# Designing a minibinder against translation initiation factor 1A 2

This site on translation initiation factor 1A 2 posed a mixed chemical problem. Two tryptophans lay among charged side chains and exposed backbone, so a binder had to cover aromatic surface while compensating polar groups for lost water. All structures and binding outcomes here were computed predictions, not measurements.

Target: MSEESGRRNLRMPSDDEMFAVVVEHNGGNHVRVRCQDGENRMGRIPGRMKYRTWINEGDVVLVEPWAWQDEKANIEWRYSEQDAEQLRTEGHIK

Starting 85-residue binder: SEIRDIKRFIARYKRRAERGNVSALYARRVRRFLRQVKALALDVESEEDLRSLQAAIPALERLLAEAEEDLRTGRGPGAAQQQNQ

Predicted complex (target, then binder):
């Protein structure tokens, strides 16, 4: 009898969040992301993540576009490689 | 700067409310705006920027409260704009 342990902790987007993939990290606290809605955005890495989480090109993240500038977003979460692969397997991202 | 863009967008949203352009989408965007301004205020290092962001919060709270009232009652922005006199 097996369990679906990896899926029970998979964070899904809440209101106004969406999946994105980091396409460029050119230093500082910003990354370019390709969002699930087809838009590219400049993602801000918040202070609470900046020195605790290393965000690399190819990472899958959750973003929340800025209310006052849709071309920018906050990075809200970074998925491990295992969780990102689970998202792909379940068809949530490509 | 982000502060200047935030102030401009608040003014834009005030004008939309004055014209009766209040919808569920508008209210959702104002709610997100308020949450994100609060979050940005936690990250800024400039005292001047912090004061500006903190001053923007009550303006956004008023816009949100008025939008939610208008949606609940189906009324235009006149009732929601009393304090602009």
């Amino acid at each position: 009898m097996s369990e679906e342990s990896g899926r029970r902790n998979l964070r899904m987007p809440s209101d106004d969040e969406m999946f994105a993939v980091v396409v460029e990290h050119n230093g500082g606290n910003h990354v370019r992301v390709r969002c699930q809605d087809g838009e590219n955005r400049m993602g801000r890495i918040p202070g609470r993540m900046k020195y605790r989480t290393w965000i690399n090109e190819g990472d899958v993240v959750l973003v929340e576009p800025w209310a006052w500038q849709d071309e920018k977003a906050n990075i809200e979460w970074r998925y491990s490689e295992q969780d990102a692969e689970q998202l792909r397997t379940e068809g949530h991202i490509k | 700067s982000e502060i200047r863009d935030i102030k401009r967008f608040i003014a834009r949203y005030k004008r939309r409310a004055e014209r009766g352009n209040v919808s569920a989408l508008y209210a959702r965007r104002v709610r997100r705006f308020l949450r994100q301004v609060k979050a940005l205020a936690l990250d800024v290092e400039s005292e001047e920027d912090l004061r500006s962001l903190q001053a923007a919060i009550p303006a956004l709270e008023r816009l949100l409260a008025e939008a939610e009232e208008d949606l609940r009652t189906g009324r235009g922005p006149g009732a929601a704009q009393q304090q602009n006199q």

The binder's first helix lay against target Trp66 and Trp68, while its second also reached target Asp16, Arg44 and Glu64. Each variant was built on and compared with the reference, the best design so far, initially the starting binder.

## Variant 1

The binder mutations were Asp5 to Ala, Val22 to Phe and Val37 to Ile. Asp5, in helix 1, had grazed target Trp68 and Gln69, and Val37, in helix 2, Trp68. Loop residue Val22 had no lasting contact.

The predicted complex was about as tight as the reference's. Ile37 rested against target Trp68 and binder Arg29 gained a backbone hydrogen bond to target Ala67, without evident net benefit.

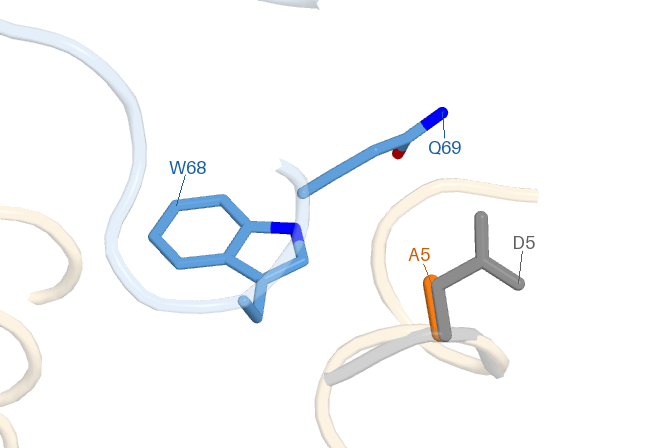
Asp5 to Ala near target Trp68 and Gln69, with the old side chain gray, the new orange and target residues blue. Here and below, any dashes link polar atoms that lie close in one sampled model; the discussion ignores those that don't recur across predictions.

## Variant 2

Helix 2 took Arg28 to Lys, Arg29 to Phe and Arg32 to Phe. Arg28 and Arg32 had formed salt bridges with target Asp16, while Arg29 brushed target Ala67.

Together, these greatly weakened the predicted interaction. Lys28 paired with target Asp15 and both phenylalanines met target Ala67, but packing probably could not replace the lost salt bridges.

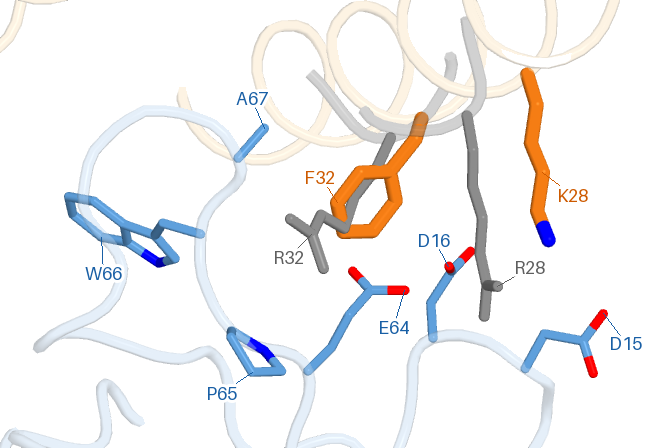
Arg32 to Phe and Arg28 to Lys near target Asp15, Asp16 and Glu64.

## Variant 3

Gln36 to Leu, Val37 to Ile and Leu40 to Arg also fell in helix 2. Gln36 had hydrogen-bonded to target Glu64 and the backbone of Pro65 and Ala67. The others made glancing contacts.

The predicted consequence was a large loss of binding. No reliable binding arrangement emerged, perhaps because leucine cannot supply glutamine's hydrogen bonds, or because Arg40 repelled target Arg44.

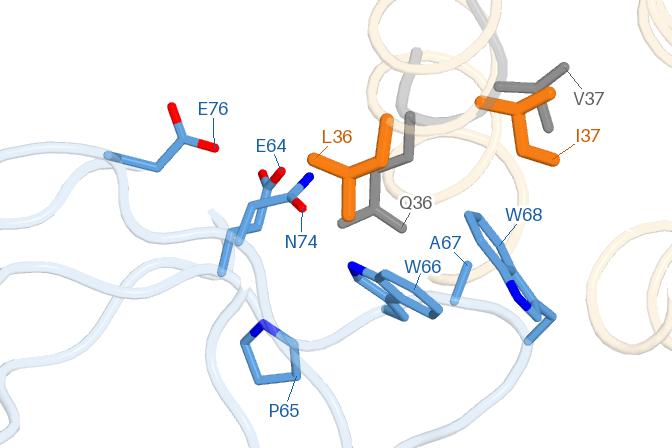
Gln36 to Leu and Val37 to Ile, overlaid on the reference pose near target Glu64 through Trp68.

## Variant 4

This variant combined Arg19 to Gly, Val30 to Ile and Phe33 to Leu. Only Phe33, in helix 2, had steadily touched the target, at Ala67 and Trp68.

The outcome was a loss of predicted binding. Leu33 kept both partners, so the contacts offered little explanation, though glycine may have destabilized helix 1.

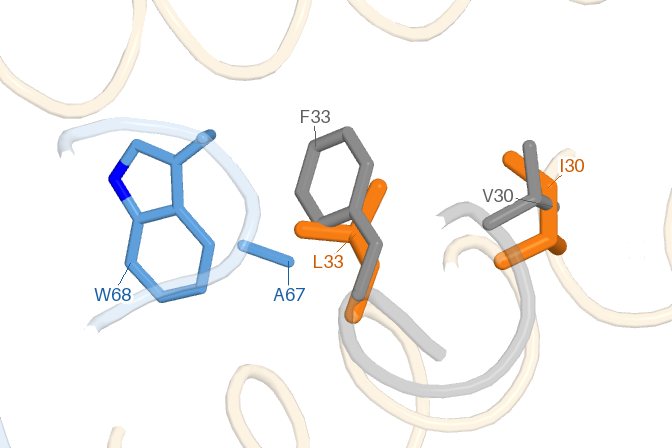
Phe33 to Leu and Val30 to Ile with target Ala67 and Trp68.

## Variant 5

Next came Glu2 to Gln, Phe33 to His and Arg35 to Met. Glu2, in helix 1, had touched target Trp66 and paired with Lys72. Phe33 had covered target Trp68, and Arg35 had paired with target Glu64.

The complex was predicted to be far looser, and its geometry was uncertain. Removing two salt bridges and making a packing residue polar could each have contributed.

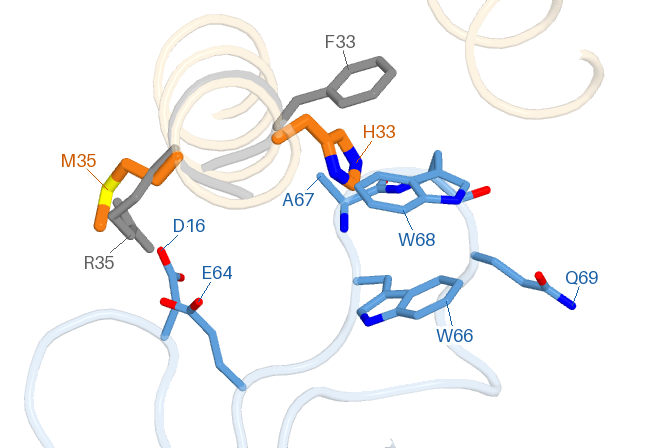
Phe33 to His and Arg35 to Met, overlaid on the reference pose near target Glu64 and Trp68.

## Variant 6

Glu2 to Val, Arg32 to Leu and Gln36 to Phe replaced the polar partners of target Lys72, Asp16 and Glu64, respectively.

These mutations sharply weakened the modelled interaction. The binder could not be placed reliably, plausibly because hydrophobic side chains left those target groups unsatisfied.

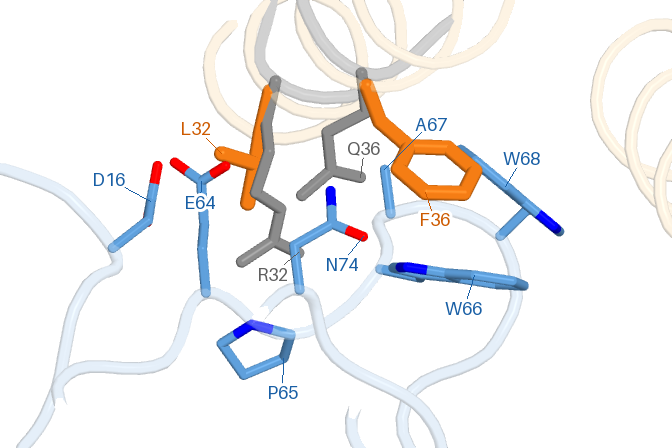
Gln36 to Phe and Arg32 to Leu, overlaid on the reference pose near target Asp16 and Glu64.

## Variant 7

Phe9 to Leu, Phe33 to Tyr and Arg35 to Asn altered two rings lying against target Trp68 and a salt bridge to target Glu64.

For complex formation, the prediction was a large loss. With no dependable structure, the missing charge and altered tryptophan packing both remained suspects.

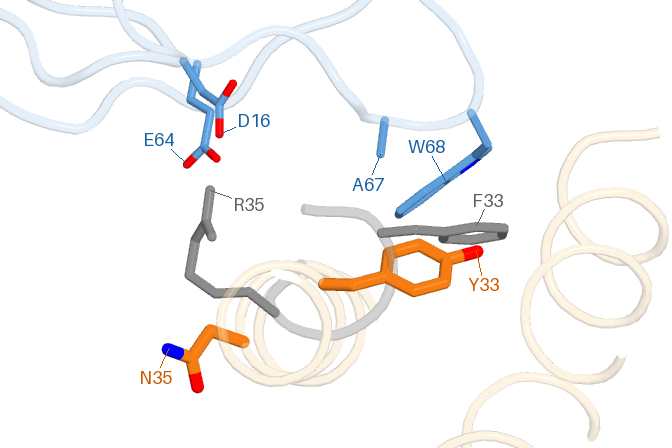
Phe33 to Tyr and Arg35 to Asn near target Glu64 and Trp68.

## Variant 8

The mutations were Asp5 to Glu, Phe33 to Ile and Ser52 to Asp. Asp5 had skimmed target Trp68 and Gln69, Phe33 had contacted target Ala67 and Trp68, and Ser52, in helix 3, had no steady partner.

The outcome was a gain in predicted binding, and all three passed into the new reference. Glu5 settled against target Gln69, Ile33 kept its predecessor's partners, binder Leu40 met target Arg44 and Trp66, and binder Arg29 hydrogen-bonded to the target's Ala67 backbone. The smaller isoleucine may have let helix 2 seat better, although no mutation was tested alone.

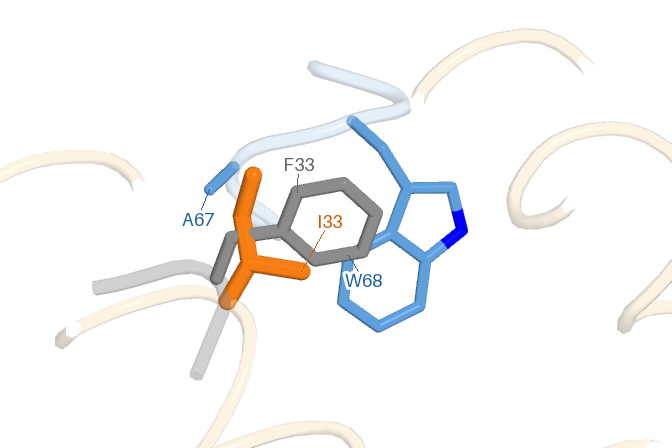
Phe33 to Ile beside target Ala67 and Trp68.

## Variant 9

Glu2 to Gln, Arg32 to Tyr and Asp43 to Tyr followed. Glu2 had touched target Trp66, and Arg32 had bridged target Asp16 and Glu64. Asp43, in helix 2, had bonded to target Arg44 and the Gly47 backbone.

The predicted complex was much looser than the reference's and had no trustworthy geometry. Tyrosine presumably could not stand in for the charged side chains.

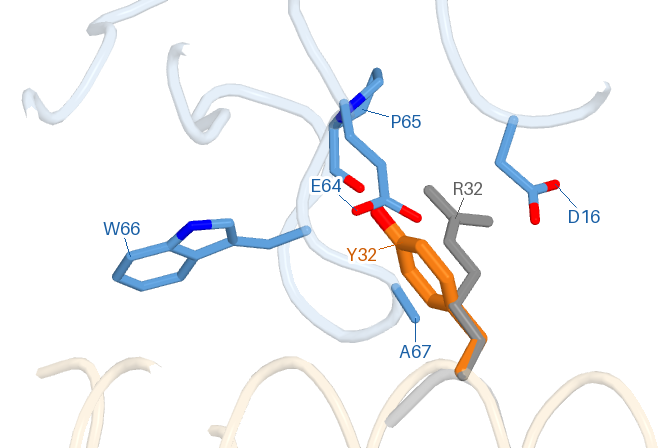
Arg32 to Tyr, overlaid on the reference pose near target Asp16 and Glu64.

## Variant 10

Helix 2 received Arg29 to Gln, Arg32 to Ala and Arg35 to Ala. Between them, these arginines had engaged target Asp16, Glu64 and the backbone of Pro65 and Ala67.

The set severely weakened the computed interaction. The binder's position became uncertain, consistent with the acidic patch needing positive partners.

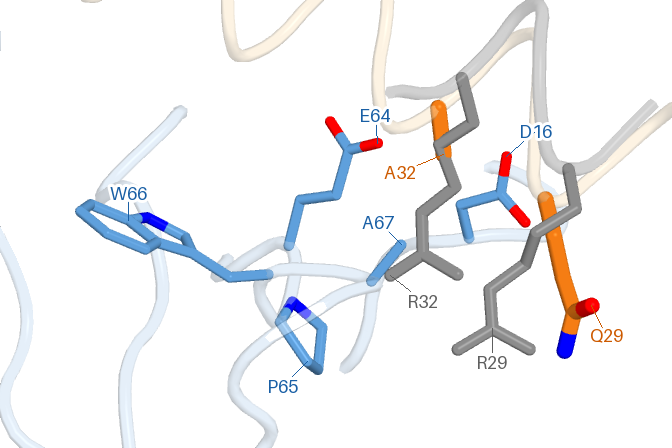
Arg32 to Ala and Arg29 to Gln near target Asp16, Glu64 and Ala67.

## Variant 11

This variant carried Glu5 to Phe, Arg29 to Lys and Leu40 to Ile. Glu5 had touched target Gln69, Arg29 the target's Ala67 backbone, and Leu40 target Arg44 and both tryptophans.

The predicted effect was negligible, so the reference stayed. Phe5 and Ile40 kept the same partners, while Lys29 traded a hydrogen bond for packing, suggesting some latitude at these positions.

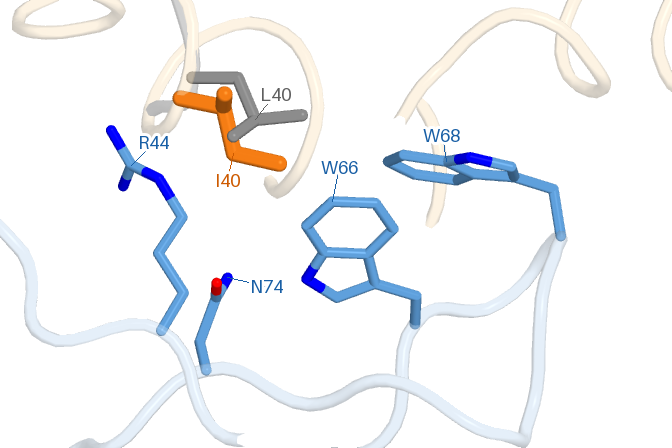
Leu40 to Ile near target Arg44, Trp66 and Trp68.

## Variant 12

Glu5 to Ala, Ile33 to Tyr and Arg62 to Ala spanned three helices. Glu5 had met target Gln69 and Ile33 target Ala67 and Trp68, while Arg62 had no persistent contact.

The outcome was a large loss of predicted binding, with no convincing placement. As in variant 7, tyrosine may have been too long or polar for position 33.

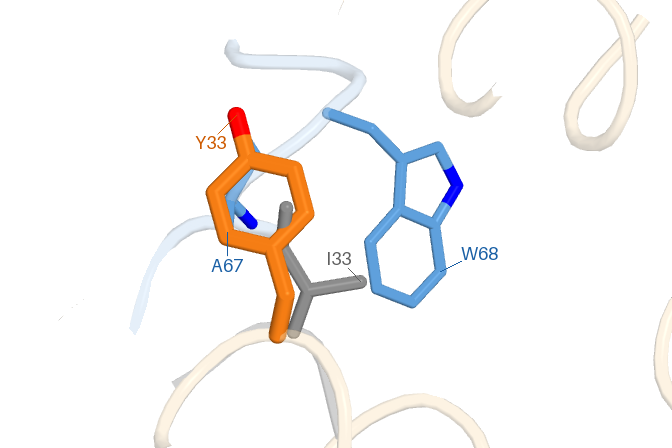
Ile33 to Tyr beside target Ala67 and Trp68.

## Variant 13

Glu2 to Pro, Leu40 to Ile and Asp43 to Val changed two neighbours of target Trp66 and the salt-bridge partner of target Arg44.

The complex was expected to be far looser, and no clear arrangement emerged. Since Ile40 had been tolerated in variant 11, Pro2 or Val43 seemed the likelier cause.

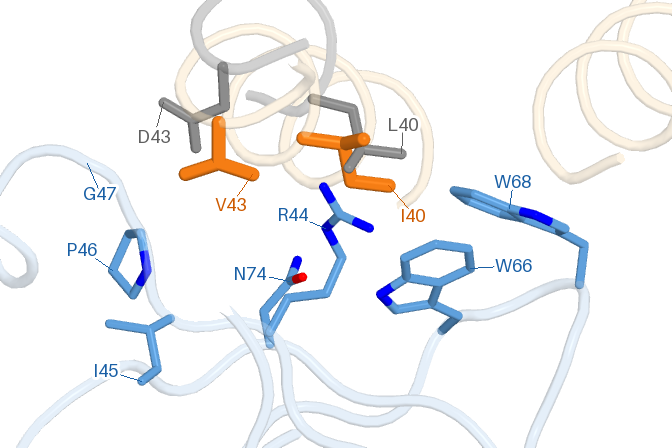
Leu40 to Ile and Asp43 to Val near target Arg44, Gly47 and Trp66.

## Variant 14

The mutations were Glu2 to Ile, Arg32 to Asn and Gln36 to Ile. Glu2 had rested on target Trp66, and the other two had bonded to target Glu64 and nearby backbone.

They greatly weakened the predicted interaction. The binder docked differently, with both new isoleucines against target Trp68 and Asn32 scarcely reaching target Asp16. The lost polar bonds had probably helped hold helix 2 in register.

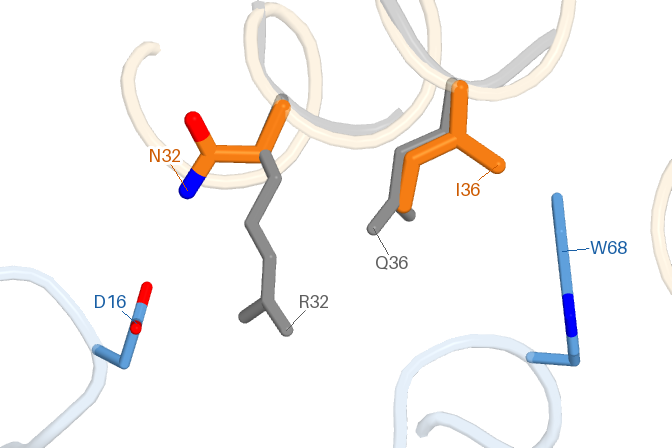
Gln36 to Ile and Arg32 to Asn near target Asp16 and Trp68, with the reference binder overlaid on the new pose.

## Variant 15

Glu2 to Trp, Phe9 to Leu and Arg32 to Asn replaced residues touching target Trp66, Trp68 and the Asp16–Glu64 patch, respectively.

The consequence was a loss of modelled binding. Trp2 and Leu9 kept the tryptophan contacts, but Asn32 only brushed the acids, probably being too short as well as neutral. The drop was milder than in variant 14, perhaps because binder Gln36 remained.

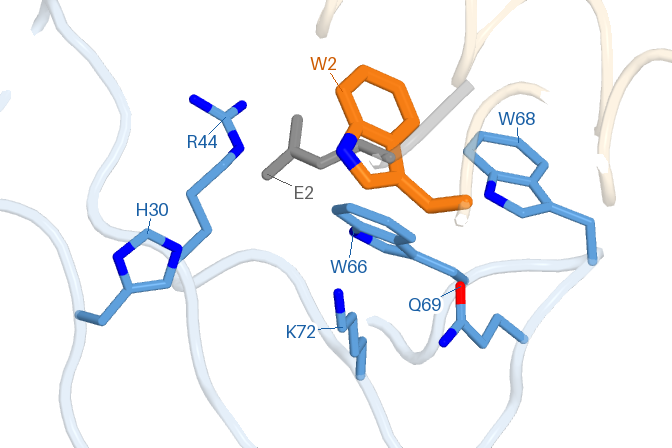
Glu2 to Trp near target Trp66, Trp68 and Lys72.

## Variant 16

Leu42 to Ala in helix 2, Glu45 to Gln in the following loop and Ala56 to Gly in helix 3 changed residues without steady target contacts.

The outcome was a gain in predicted binding, making this the reference. None of the new residues engaged the target. Binder Glu2 gained a hydrogen bond to target Trp68, and binder Asp43 lost packing against target Arg44. These shifts did not clearly explain the gain.

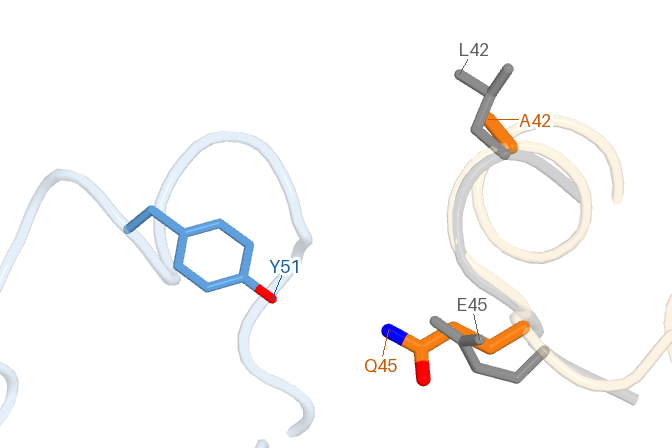
Glu45 to Gln and Leu42 to Ala with target Tyr51.

## Variant 17

Glu5 to Ala, Arg32 to Ala and Arg35 to Gly replaced a residue grazing target Trp68 and both arginines paired with target Glu64.

The predicted complex was far looser, with no secure placement. As in variant 10, the likely cause was an acidic patch deprived of partners.

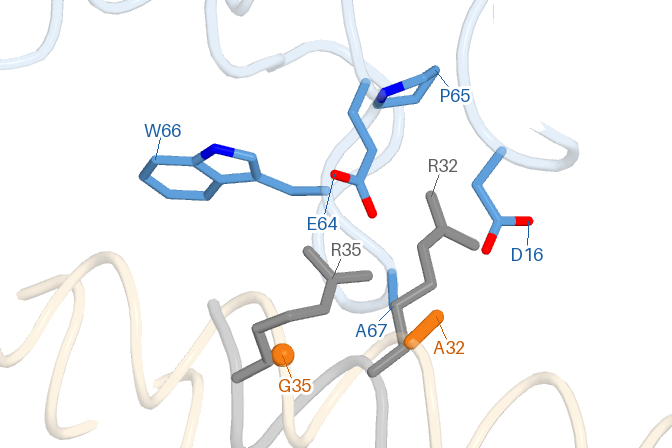
Arg32 to Ala and Arg35 to Gly near target Asp16 and Glu64.

## The resulting design

Variant 16 was best overall, with a confidently modelled interface and better predicted binding than the start. It carried Asp5 to Glu, Phe33 to Ile, Leu42 to Ala, Glu45 to Gln, Ser52 to Asp and Ala56 to Gly.

Final binder: SEIREIKRFIARYKRRAERGNVSALYARRVRRILRQVKALAADVQSEEDLRDLQAGIPALERLLAEAEEDLRTGRGPGAAQQQNQ

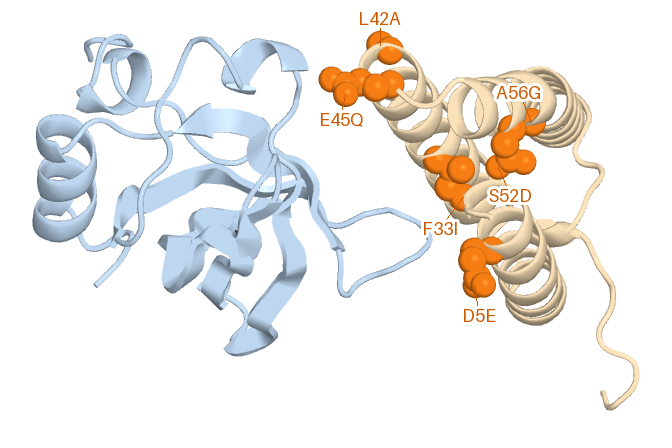
The final complex, with the target pale blue, the binder pale orange and mutated side chains as orange spheres.

## What this target wants

Because mutations came in groups, individual preferences remain inferences. The predictions favored binder arginines at 28, 32 and 35 facing target Asp16 and Glu64, binder Gln36 bonding to target Glu64 and nearby backbone, and binder Asp43 opposite target Arg44. Around the target tryptophans, they favored keeping binder Glu2 and hydrophobic side chains at 6, 9, 33, 37 and 40, with isoleucine at 33 in the best designs.

They argued against tyrosine or histidine at 33, and especially against trading helix 2's polar network for hydrophobic bulk or shorter side chains. Every variant replacing binder Arg32, Arg35, Gln36 or Asp43 lost predicted binding.